Designing a nanobody against a STAS-like domain protein

The target is a STAS-like domain-containing protein from Burkholderiaceae, and the sequence used here may be a single domain of it. The site of interest is a mostly helical surface, with a small contribution from a strand, that mixes hydrophobic, polar and charged side chains.

Target sequence: MSAEALILSEVEMVRDDTAHAVTPPKGFYGTRSRAFEFRDQIEHLLDSEAQRIIIEFDGVSATQSFIDELLGVLIVHRGAETVRRLVFKGCSDDLKAIIGFVLNDRIEQLEDANAMRSRH

Starting nanobody: EVQLVESGGGLVQAGGSLRLSCAASGFLIELSIFGWYRQAPGKQRVVVASILQFDSTDYPDSVKGRFTISRDNAKNTVYLQMNSLKPEDTAVYYCAKLRVRNPDEPSHWGQGTQVTVSS

Residues are numbered sequentially along each chain, without an antibody numbering scheme. However plausible they seem, all structures and binding effects here are computed, not measured. Each step mutates the reference, the best design so far. At first that is the starting nanobody, which the model cannot place reliably on the target.

1. What happens when R99Y puts an aromatic ring in place of a positive charge in the binder's CDR3? Predicted affinity is lower. Neither version has a dependable position on the target, so contacts cannot explain the difference. The starting design remains the reference.

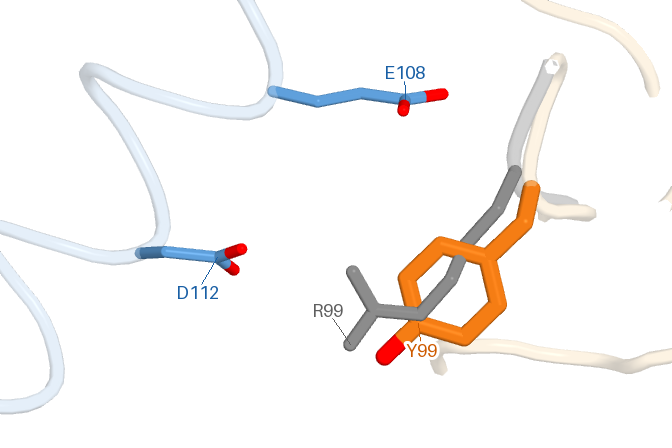
Binder mutation R99Y with target E108 and D112; in the close-ups, the old side chain is gray, the new one orange and target residues blue. These views use one predicted model apiece and draw its polar contacts as dashes; the text counts only contacts that most of the models share.

2. What about Q53A, which trims a CDR2 glutamine to a methyl group? The design is more likely to bind, by the model. It now settles into a defined position, with binder A53 against target G100. A glycine in a helix leaves a shallow patch with no side chain, and alanine probably allows a close approach that the longer, polar glutamine hinders. Q53A is carried forward.

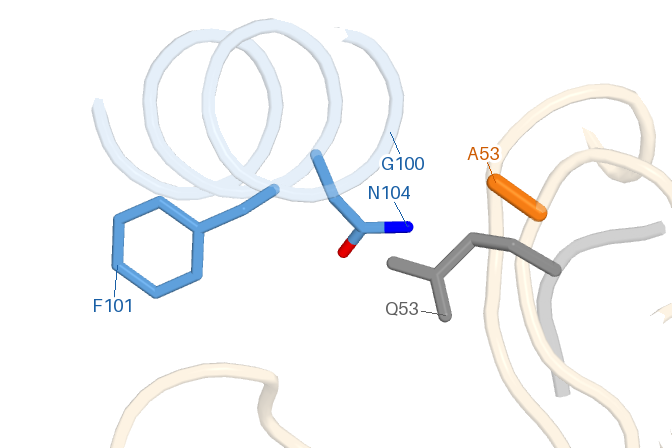
Binder mutation Q53A with target G100, F101 and N104.

3. How does the design respond to L31W/I33L in CDR1? Predicted affinity is about the same. Binder L31 lies against target L8, V83, L103 and I107. Tryptophan gives up L8, adds target F88, I99 and G100, and keeps the backbone hydrogen bond to target N104. Binder L33 also meets N104 more fully than isoleucine does, and binder F27 gains target E111. Broader contact evidently need not bring a predicted gain, and the reference stays.

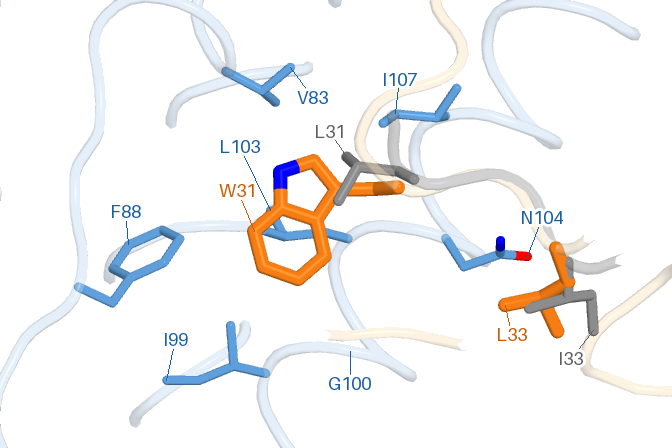
Binder mutations L31W/I33L with target V83, F88, I99, G100, L103, N104 and I107.

4. Suppose CDR3 becomes more hydrophobic, through V100I/R101L? Predicted affinity is far lower, and the pair is dropped. In the reference, binder V100 rests against target F101, N104 and D105, with a backbone hydrogen bond to target E108. Binder R101 lies along target F101 and forms a salt bridge with D105. The variant has no reliable placement. Leucine cannot replace that charge pair, which is a likely cause, although the bulkier isoleucine may contribute.

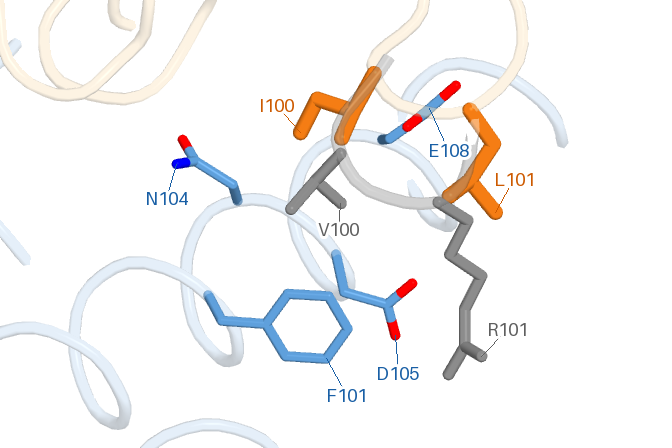
Binder mutations V100I/R101L with target F101, N104, D105 and E108.

5. What does L28Q/V100Y do, with an amide in CDR1 and a ring in CDR3? By the model, this variant is much less likely to bind. Binder L28 only grazes target E81 and R84 in the reference, whereas binder V100 sits close against the helix at target F101, N104 and D105. After mutation the model finds no trustworthy arrangement. Tyrosine may be too large for the valine's place, but the two effects cannot be separated. Neither mutation is kept.

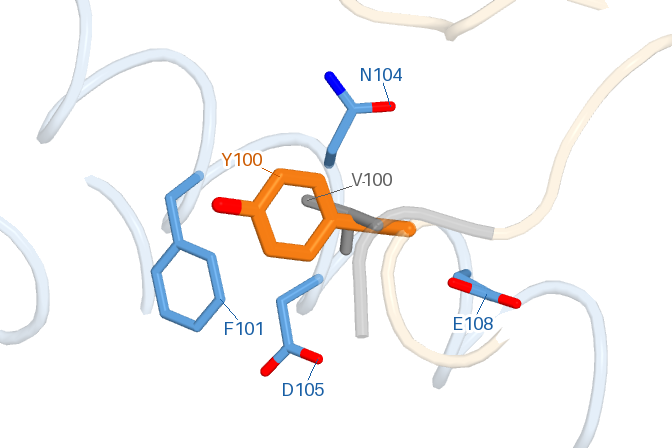
Binder mutation V100Y with target F101, N104, D105 and E108.

6. And F54I/V100R, which alters CDR2 and CDR3 together? Predicted affinity is much lower. Binder F54 normally nestles among target L6, L8, F88, K96 and I99, a largely nonpolar patch suited to a flat ring. Isoleucine may fill it poorly, while arginine may crowd the space of binder V100. With no dependable complex to inspect, either could be responsible, and the reference is unchanged.

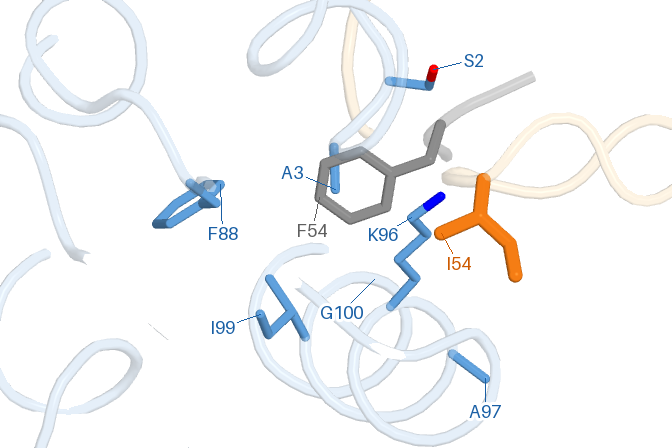
Binder mutation F54I with target S2, A3, F88, K96, A97, I99 and G100.

7. What follows from L28F/E30I, which adds a ring to CDR1 and removes a negative charge? The model makes this design far more likely to bind, and it becomes the reference. Where binder L28 skims target E81 and R84, F28 lies firmly against both, plausibly using the nonpolar stems of those charged side chains. Binder E30 loses its salt bridge to target R84, and I30 only brushes target V83 and R84. Neither mutation can take sole credit, but together they show that this salt bridge is dispensable in the model.

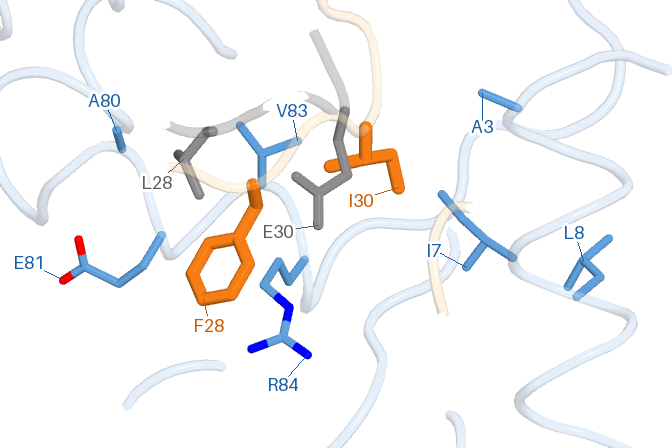
Binder mutations L28F/E30I with target A3, I7, L8, A80, E81, V83 and R84.

8. What if R99Y/R101N makes both CDR3 arginines neutral? Predicted affinity is far lower. Binder R99 had rested on target E108, and binder R101 had contacted target F101 while pairing with D105. The variant cannot be positioned with any certainty. Removing positive charge opposite an acidic helix face is a reasonable explanation, though the share of each mutation is unknown. Both arginines stay.

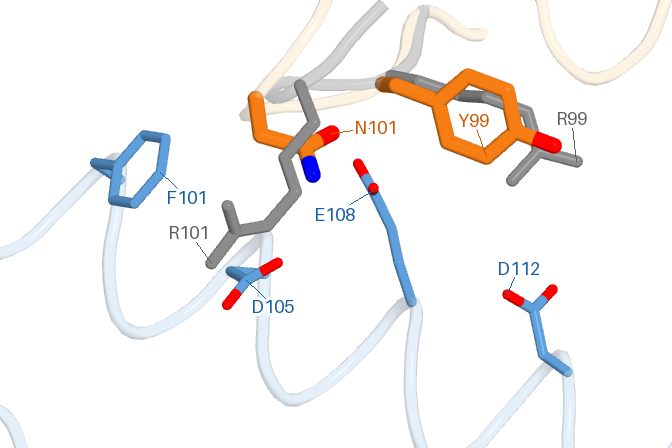
Binder mutations R99Y/R101N, with the variant laid onto the earlier design's pose, beside target F101, D105, E108 and D112.

9. How do two conservative changes fare, S32A/L98I in CDR1 and CDR3? Predicted affinity is higher, and both enter the reference. Before and after, binder residue 32 makes only glancing contact with target N104, as does binder residue 98 with target E108. The nanobody shifts on the target, so an effect on loop shape is possible, but the direct contacts do not explain the gain.

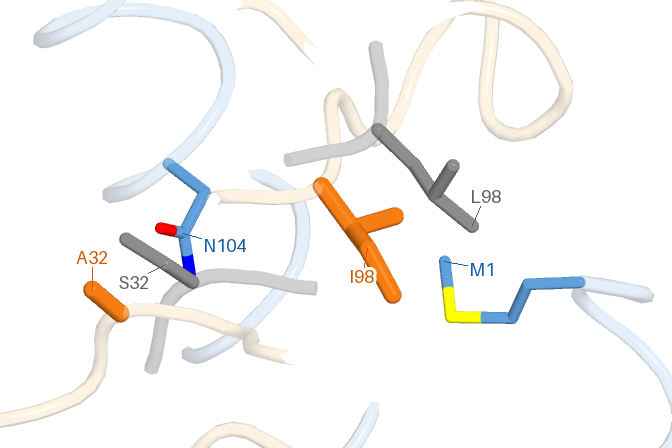
Binder mutations S32A/L98I with target M1 and N104.

10. What comes of L31I/I98K, which moves a side-chain branch in CDR1 and adds a charge to CDR3? The result is less likely to bind, by the model, and is set aside. As the binder shifts, its I31 keeps the backbone hydrogen bond to target N104 but lacks leucine's contacts with target V83 and F88. Binder K98 remains at the fringe of target E108 and forms no salt bridge. The lost hydrophobic contact may be the cause, although lysine is not cleared.

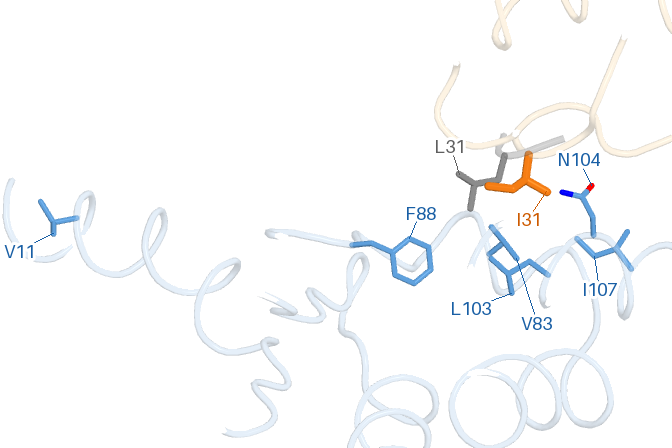
Binder mutation L31I with target V11, V83, F88, L103, N104 and I107.

11. How does R99Y alone behave in the present reference? Its predicted affinity is lower. Binder Y99 keeps arginine's contact with target E108 and adds a hydrogen bond to target D112. The complex rearranges, so that binder F28 gains target V83 and I107 and a backbone hydrogen bond to E111, while binder R101 leaves target F101. These additions apparently fail to make up for what is lost, perhaps chiefly the positive charge near two acids. Arginine is retained.

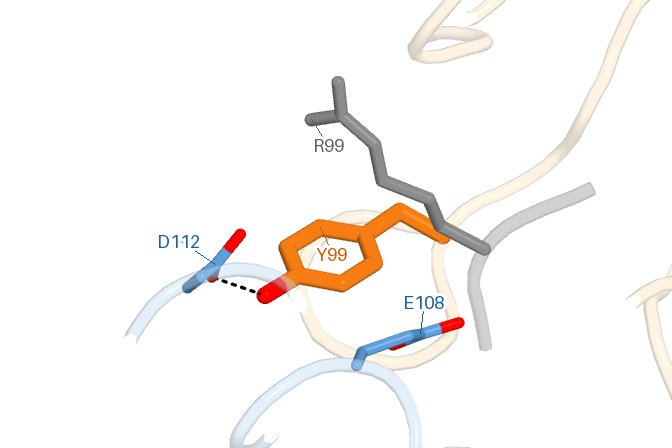
Binder mutation R99Y with target E108 and D112.

12. What does a larger, aromatic side chain do in CDR2, as in L52Y? The design is about as likely to bind as before, by the model. Although the nanobody moves, neither leucine nor tyrosine holds a consistent contact with the target, which may be why the exchange matters so little. The reference keeps L52.

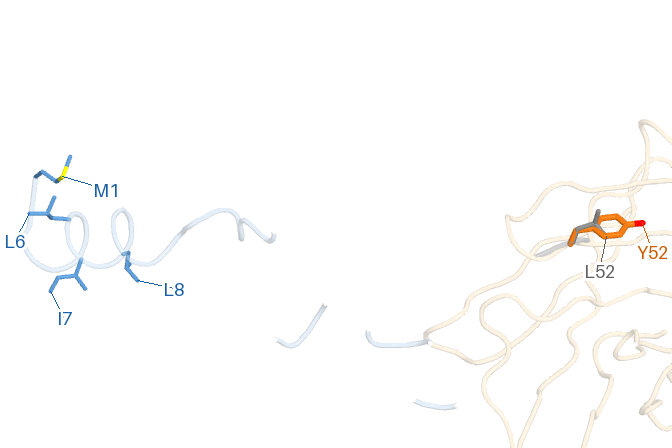
Binder mutation L52Y with target M1, L6, I7 and L8.

13. What is the effect of F54Y, which adds a hydroxyl to the CDR2 ring? Predicted affinity is far lower. Binder F54 sits against target F88, K96 and I99, whereas Y54, in a shifted complex, meets target K96 and A97. A new salt bridge between binder K97 and target E111 does not compensate. Burying a hydroxyl without a partner is costly, which could explain why the ring leaves its hydrophobic neighbors. Phenylalanine stays.

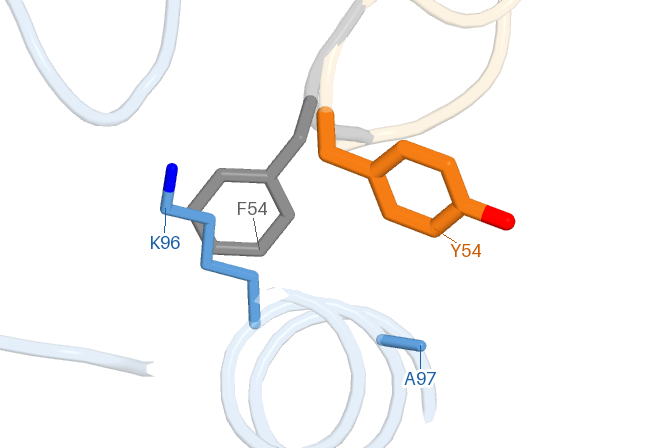
Binder mutation F54Y, with the old binder laid onto the new pose, beside target K96 and A97.

14. And if I29F places another ring in CDR1? By the model, the nanobody is more likely to bind, and I29F is adopted. Neither side chain has a lasting contact with the target. The binder repositions, however, and its F28 gains target V83 and I107 and a backbone hydrogen bond to E111. Binder K97 loses a salt bridge to that glutamate, and binder R101 loses target F101. The ring may act indirectly by shaping the loop. Step 11 brings the same F28 contacts with the opposite outcome, so they alone guarantee nothing.

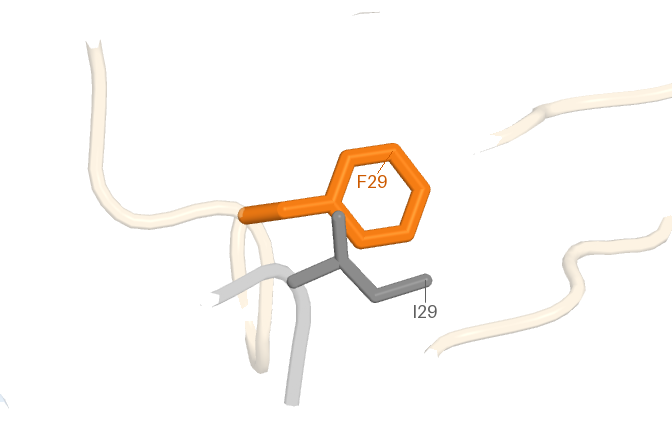
Binder mutation I29F, with no target residue close enough to be drawn.

15. What happens with two smaller CDR1 side chains, F27N/I33V? Predicted affinity is much lower, and the reference stands. Binder residue 27 trades a faint contact with target E111 for faint ones with E81 and R84, while binder residue 33 still brushes target N104. The clearer losses lie elsewhere: binder F28 loses its backbone hydrogen bond to target E111, binder I30 leaves target R84, and binder F54 leaves target F88. This suggests a disturbance in how the loops are presented.

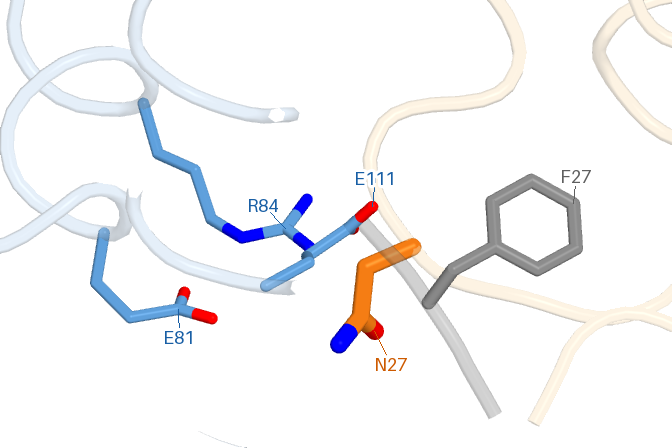
Binder mutation F27N with target E81, R84 and E111.

16. What, then, does I33V do by itself? Predicted affinity is essentially unchanged, and the mutation is not kept. Valine grazes target N104 as isoleucine does, while binder R101 regains target F101 and binder F28 loses target R84. This points to F27N, alone or in combination, as the source of the previous drop. Binder F27 may support the loop despite having little contact with the target.

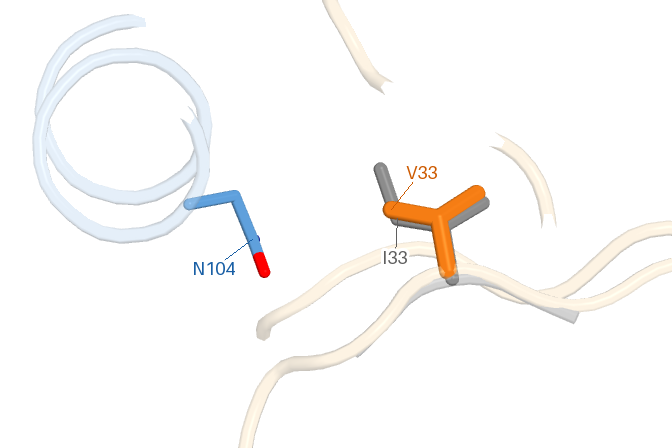
Binder mutation I33V with target N104.

17. How does I33L/R99L fare, with a new leucine in both CDR1 and CDR3? It is less likely to bind, by the model, and is discarded. Binder residue 33 stays in light contact with target N104. Binder L99 still lies against target E108 but cannot form the salt bridge that R99 now makes with target D112. That loss is the likelier cause, since tyrosine at 99 also lowers predicted affinity and I33L belongs to a neutral pair in step 3.

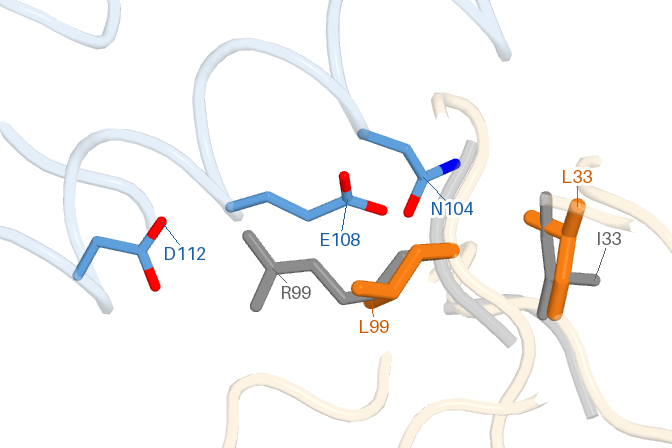
Binder mutations I33L/R99L with target N104, E108 and D112.

The best design overall is the reference from step 14. It carries L28F/I29F/E30I/S32A/Q53A/L98I, its interface is modelled with confidence, and its predicted affinity is far higher than that of the starting nanobody.

Final nanobody: EVQLVESGGGLVQAGGSLRLSCAASGFFFILAIFGWYRQAPGKQRVVVASILAFDSTDYPDSVKGRFTISRDNAKNTVYLQMNSLKPEDTAVYYCAKIRVRNPDEPSHWGQGTQVTVSS

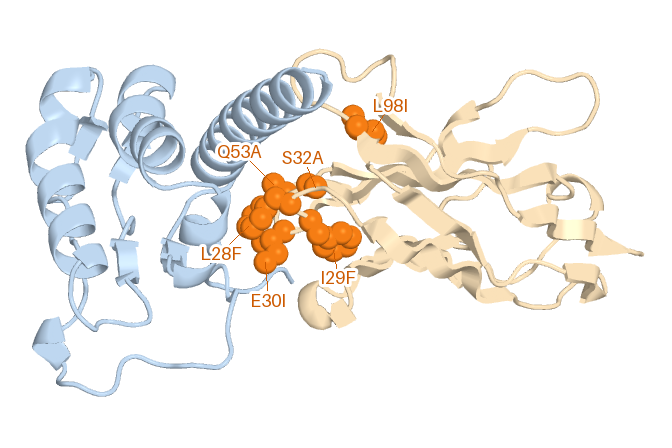
The whole final complex, with the target pale blue, the binder pale orange and the side chains that differ from the start as orange spheres.

So what does this target want from a binder? In CDR1, the predictions favor a hydrophobic surface. Binder F28 covers target A80, E81, V83, R84 and I107, binder I30 leans on target R84, and binder L31 meets target V83 and L103. Backbone hydrogen bonds tie this loop to target E111 and N104. Phenylalanines at binder positions 27 and 29, and the A32 and I98 pair, seem to help indirectly.

In CDR2, the predictions favor a small residue at 53 and phenylalanine at 54, its ring against target F88, K96 and I99. In CDR3, they favor arginines at 99 and 101, paired with target D112 and D105, with a compact valine between them against target F101, N104 and D105. Every replacement of that valine comes with a large predicted loss, though always alongside another mutation.

The changes to avoid, by the model, are neutralizing the CDR3 arginines, adding a hydroxyl at binder position 54 and putting a small polar residue at 27, and probably also enlarging binder V100.